# Nanobody design against a bacterial DUF5615 domain-containing protein

Target sequence: MRFKVDENLPSELVGDLHAVGHQAETVLEEGLVGSPDPTILERVKREGRILLTMDRGIADVRAYPPEHYPGIVLFRPRTSGRGTVLAFIRHHLPAVLQTDLAGHLLVISERSIRIR

Starting nanobody, numbered sequentially along the chain: QVQLVESGGGSVQAGGSLRLSCAASGKTSSINTVGWFRQAPGKEREGVAALNTRFGFTYYADSVKGRFTVSLDNAKNTVYLQMNSLKPEDTALYYCAATTNNVIVDLDDDAYNYWGQGTQVTVSA

The predicted pose of the binder on its target:
Amino acid sequence: MRFKVDENLPSELVGDLHAVGHQAETVLEEGLVGSPDPTILERVKREGRILLTMDRGIADVRAYPPEHYPGIVLFRPRTSGRGTVLAFIRHHLPAVLQTDLAGHLLVISERSIRIR
Amino acid sequence: QVQLVESGGGSVQAGGSLRLSCAASGKTSSINTVGWFRQAPGKEREGVAALNTRFGFTYYADSVKGRFTVSLDNAKNTVYLQMNSLKPEDTALYYCAATTNNVIVDLDDDAYNYWGQGTQVTVSA
């Protein structure tokens, strides 16, 4: 699988995904920092990359229908501390890696994992 | 249609264990996720555990993590809830629920469209 890690996510996730045999890049490594949401979504569509994000605006299925993208994962942790966010995401990586995400939005919270 | 029947409820002293069973019948191949819920007297129903039947993902309420384990026996179309180190606050009517919707795991009861009648668990001090 090939991933794009949004700038607000812990950068350790790139190394985590590489360690299990997947490709990953941050928005920063791509020169996309500060880009509007539509620009980031068009880039991941062209590159065939699954977007990992905490940005709820990207998860608006009316504005950005998931069927047009290679996959979008929205993480919704209850806390914003860096260490707790990293632990939350790492705990749920198996669900991300085992789900067929093409054309879908995966929403991961403290209480649910849903696919749209 | 899917039918769910819970069993294995009963009375136990604190620190004890029980195993609940949820036997599914009907169009069981359409089930994506099974959840366990509980409702104590005077309280709202709450999610306890959920299991994705295809990938085996599990999710637990914080109050039961490390004590409860959900599992699946595909050959029997049965989901189990192993409850260890039981506490008086675990006393409740326990429901099995299933969904055919596109849900991986969920502790919110609005995700589930099939429900059992419940089995009572009573934990005495």

All structures and binding effects described here are computed, so however plausible they seem, none has been measured.

## Contacts around target E110 to R114

Y59->N/D106->S is expected to enhance affinity and becomes the baseline. In CDR2, Y59 lies against target H92, E110, R111 and S112 and hydrogen-bonds to the S109 backbone, whereas the smaller N59 bonds to the backbone of E110 and R111. In CDR3, S106 keeps the contact with target S112 but gives up the salt bridge to R114, which nanobody D108 now engages. Either mutation could account for the gain.

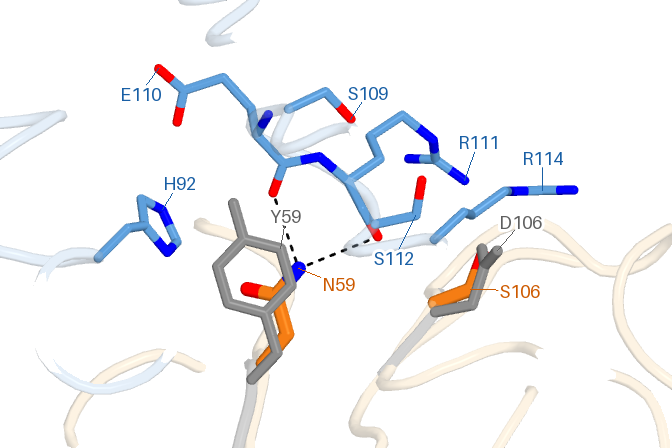
Y59->N/D106->S is shown near target H92 and S109 to R114, with old side chains gray, new ones orange and target residues blue. Dashes in these pictures mark polar contacts in a single prediction; the text counts only contacts that most of the models share.

## CDR3 along the target strand

With N102->F/L107->F, the nanobody is much less likely to bind, by the model. In the baseline, N102 rests against target I115, and L107 hydrogen-bonds through its backbone to target R111. The variant has no reliable pose, so its contacts are unknown. Either aromatic ring might crowd the loop.

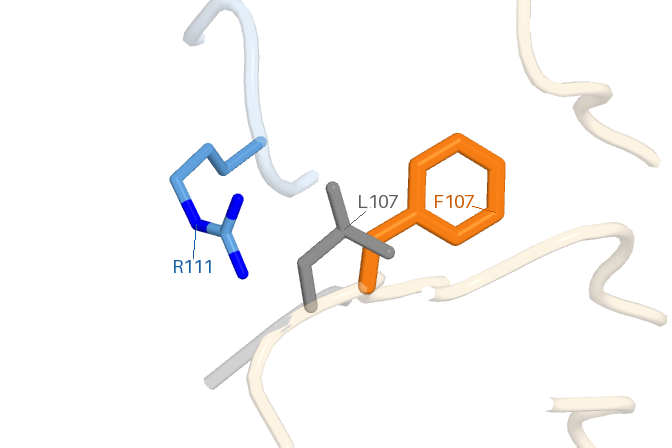
L107->F is shown with target R111.

V103->L/S106->D is expected to reduce affinity sharply. V103 only grazes target I113 and S106 sits against S112, but the variant cannot be placed with confidence. Aspartate at 106 is compatible with the starting complex, which casts some suspicion on the leucine, although the two effects are not separated.

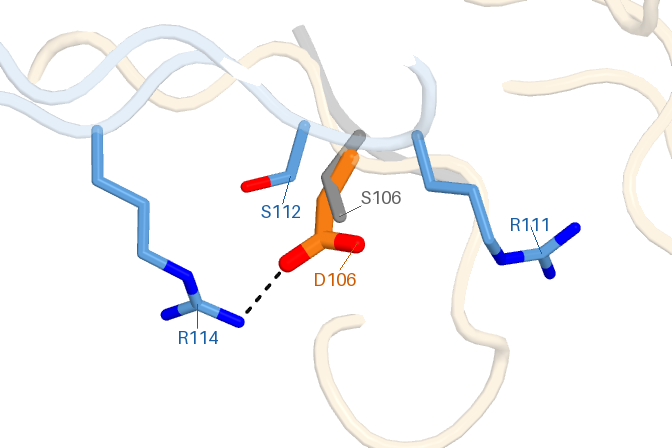
S106->D is shown with target R111, S112 and R114.

L107->W alone makes binding far less likely in the model, and no dependable complex emerges. Tryptophan retains the backbone groups through which L107 bonds to target R111. The likely difficulty is therefore indirect: leucine may help hold a loop shape that the larger ring disturbs.

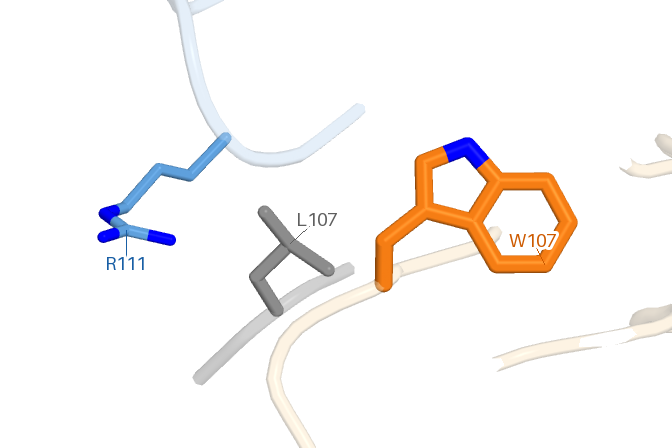
L107->W is shown with target R111.

For I104->T/V105->I, the prediction is a large loss of affinity. Both original residues contact target I113 and form backbone hydrogen bonds with it, as in paired beta strands. Threonine offers less nonpolar surface and isoleucine adds bulk, but without a trustworthy pose neither can be singled out.

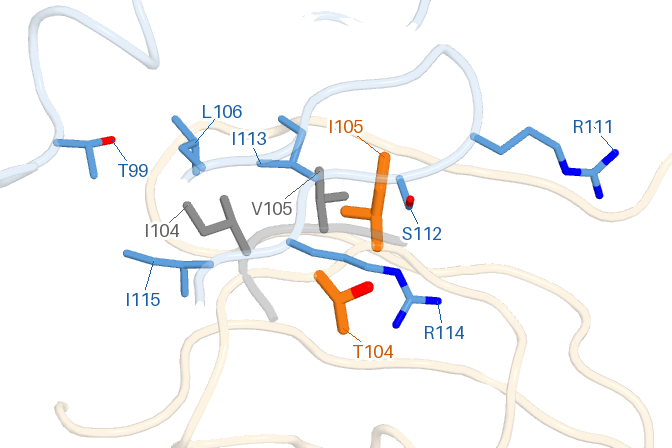
I104->T/V105->I is shown with target T99, L106 and R111 to I115.

The I104->F/D108->Q variant is also much less likely to bind, by the model, and its placement is uncertain. It puts a rigid ring where I104 meets target I113 and removes the charge that D108 uses to bridge target R111 and R114. Poor fit, lost attraction or both could be responsible.

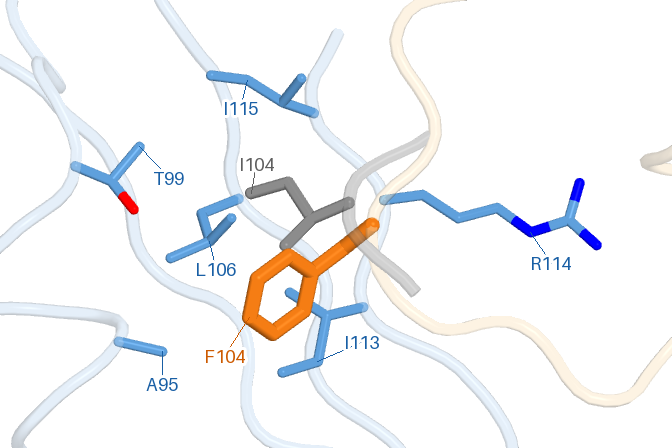
I104->F is laid onto the baseline's pose, with target A95, T99, L106 and I113 to I115.

V103->G is expected to reduce affinity greatly, with no credible bound arrangement. The faint contact between V103 and target I113 hardly explains this. Beta-branched valine favors an extended backbone, so flexible glycine may loosen the segment that pairs with the target.

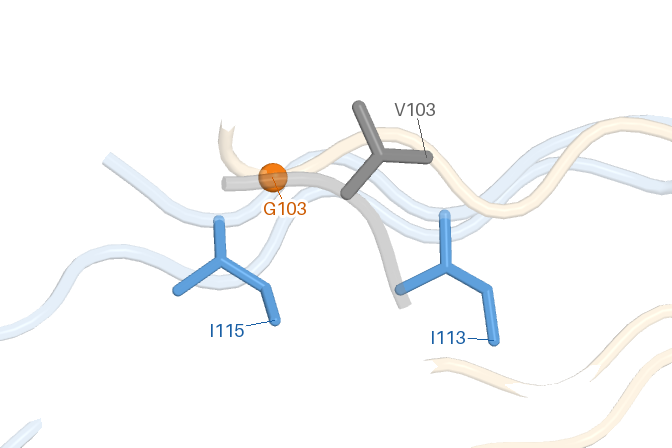
V103->G is shown with target I113 and I115.

Combining L107->Q/D108->Q leaves the nanobody far less likely to bind, by the model. The baseline holds target R111 through both the L107 backbone and the D108 side chain, which also reaches R114. Glutamine can hydrogen-bond but replaces neither leucine's nonpolar character nor aspartate's charge. The variant's pose is too uncertain to show which matters more.

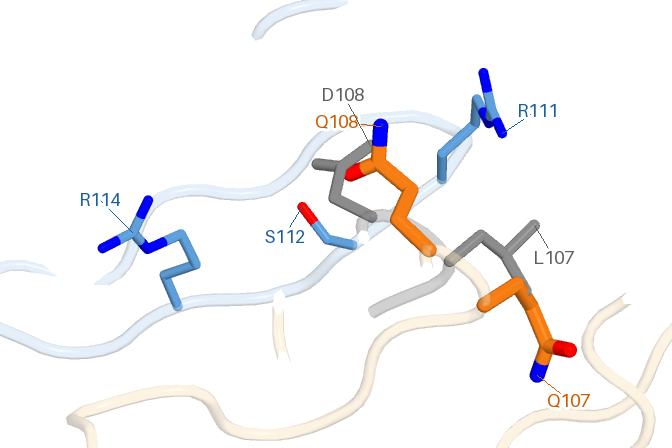
L107->Q/D108->Q is shown with target R111, S112 and R114.

A steep drop in predicted affinity follows D108->Y, which yields no reliable complex. Neutral tyrosine cannot reproduce the salt bridges to target R111 and R114. Together with the glutamine variants, this single mutation suggests a need for negative charge here, though tyrosine's bulk may also contribute.

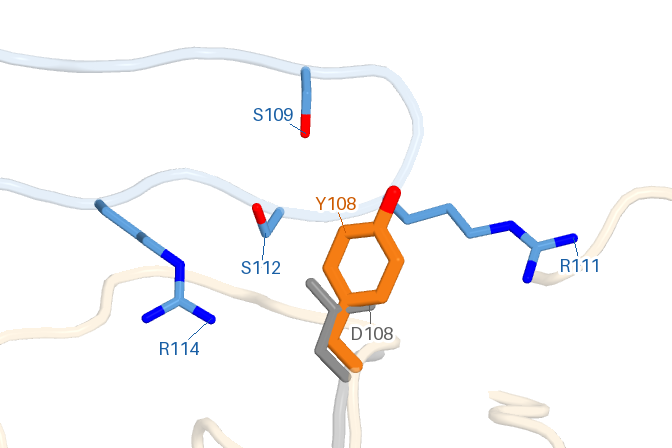
D108->Y is shown with target S109, R111, S112 and R114.

## CDR2 beside the target helix

F57->G/N59->Y is expected to reduce affinity severely, and the model finds no convincing pose. F57 covers target P94, A95 and Q98, which glycine has no side chain to do. The tyrosine replaces the asparagine that bonds to the target E110 and R111 backbone. Because the starting design accommodates Y59, losing the F57 ring is the likelier cause, though that mutation is not tested alone.

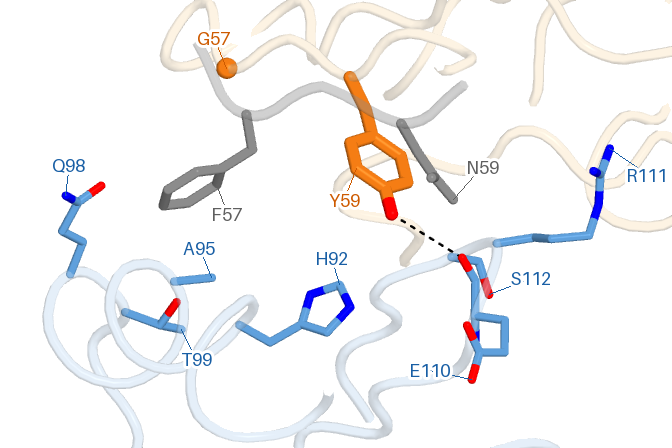
F57->G/N59->Y is shown with target H92, A95, Q98, T99 and E110 to S112.

## CDR3 from target R111 to I115

By the model, S106->R is much less likely to bind and has no well-defined position on the target. Serine fits against target S112, between R111 and R114 in the sequence. A long, positive side chain could be crowded or repelled there, while both serine and aspartate, which are short, appear in modelled complexes.

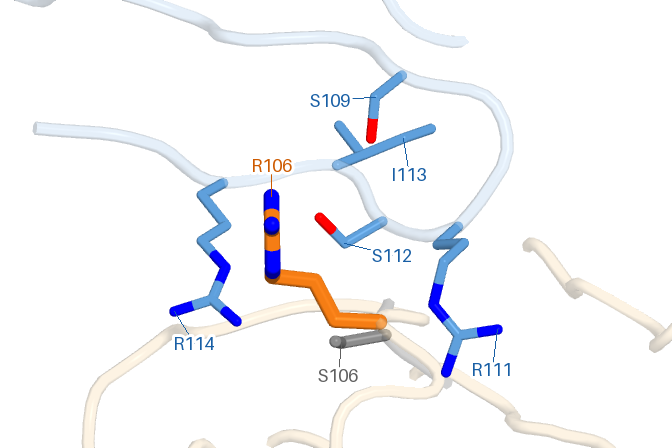
S106->R is laid onto the baseline's pose, with target S109 and R111 to R114.

Nanobody mutation A111->G brings a large expected reduction in affinity and no dependable pose. The alanine only brushes target R114, so contacts do not account for the result. Its methyl group may help keep CDR3 in shape.

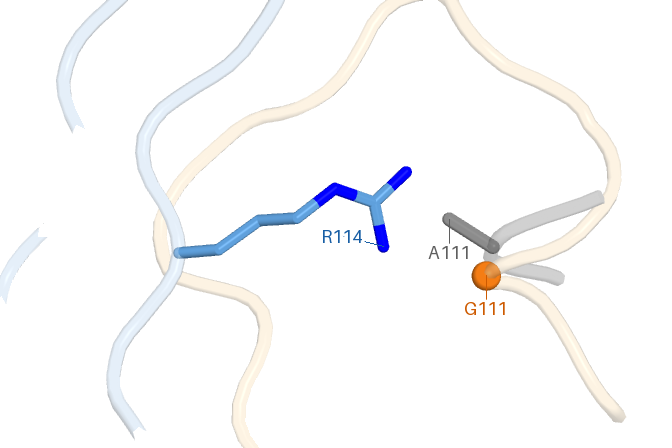
Nanobody A111->G is shown with target R114.

N102->R/I104->M makes binding far less likely, according to the model, and the complex is again uncertain. The original residues lie against target I115 and I113, respectively. Arginine brings charge toward a nonpolar side chain, and methionine lacks isoleucine's strand-favoring branch. Either might unsettle the pairing.

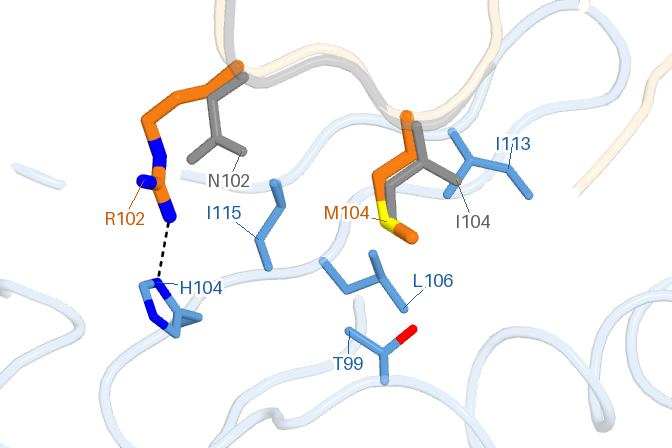
N102->R/I104->M is shown with target T99, H104, L106, I113 and I115.

V105->E is expected to enhance affinity greatly and becomes the baseline. Glutamate keeps valine's backbone hydrogen bonding and contact with target I113, while nanobody N59 loses its bond to the R111 backbone. These contacts do not explain the gain. Added negative charge may suit a strand carrying target R111 and R114, but E105 shows no salt bridge.

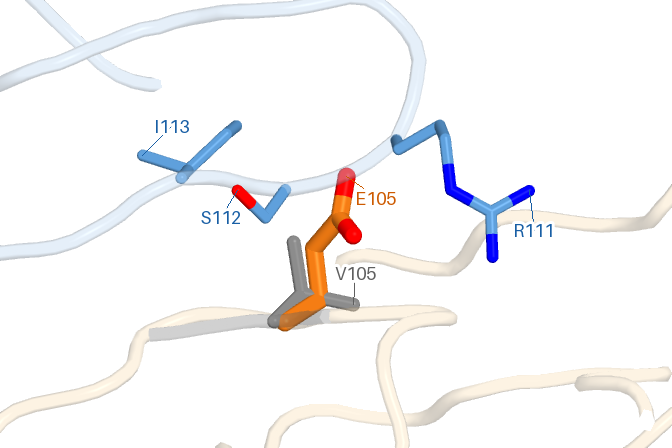
V105->E is shown with target R111, S112 and I113.

## The rim of the interface

With F55->L/N101->R, the nanobody is more likely to bind, by the model, and both mutations are kept. In CDR2, L55 touches target Q98 as lightly as F55 does. In CDR3, neither N101 nor R101 makes a persistent target contact. An effect on the loops themselves is possible, but the contacts give no explanation and neither mutation can take the credit alone.

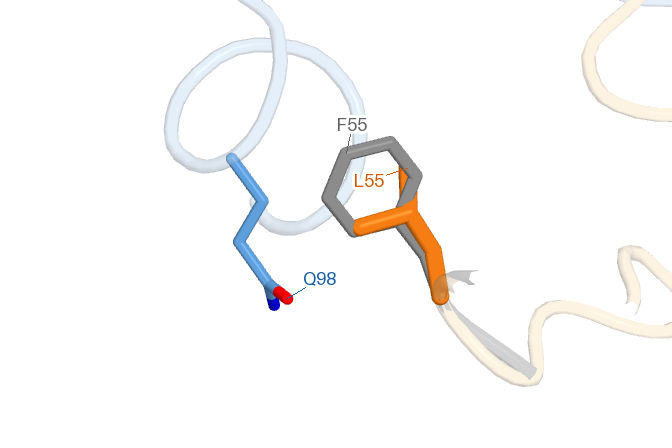
F55->L is shown with target Q98.

## The interface as a whole

The best design carries F55->L/Y59->N/N101->R/V105->E/D106->S. It has a confidently modelled interface and is predicted to be far more likely to bind than the starting nanobody.

Its sequence: QVQLVESGGGSVQAGGSLRLSCAASGKTSSINTVGWFRQAPGKEREGVAALNTRLGFTNYADSVKGRFTVSLDNAKNTVYLQMNSLKPEDTALYYCAATTRNVIESLDDDAYNYWGQGTQVTVSA

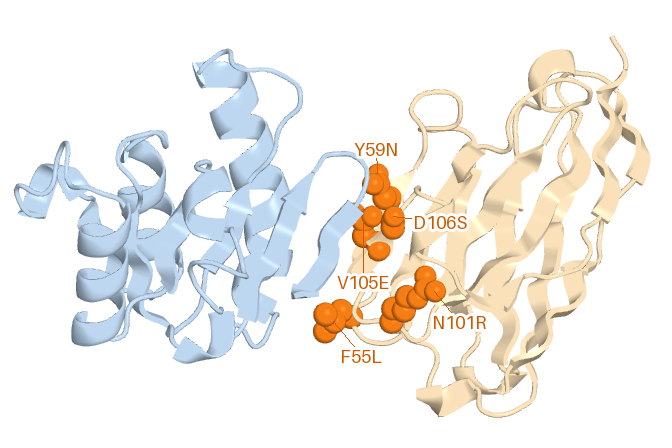
The whole final complex is shown with the target pale blue, the nanobody pale orange and side chains that differ from the start as orange spheres.

The predictions favor an extended CDR3 running along the target strand. Backbone hydrogen bonds join nanobody N102 to target I115, I104 and E105 to I113, and L107 to R111. Nonpolar I104 contacts target T99, I113 and I115, while V103 lies against R114. All replacements tried at 102 and 104 come paired with other mutations, so keeping asparagine and isoleucine is a cautious choice rather than an established requirement.

They also favor acidic residues on this loop. Nanobody D108 bridges target R111 and R114, D110 adds a bridge to R114, and glutamate is strongly preferred to valine at 105. A short side chain such as serine suits position 106. In CDR2, the favored design sets aromatic F57 against the target helix at P94, A95 and Q98, with polar N59 bonding to the E110 backbone.

The clearest predicted liabilities in the nanobody are arginine at 106, tryptophan at 107, tyrosine at 108, and glycine at 103 or 111. The glycine results suggest preserving residues that may shape CDR3, even where they make little contact with the target.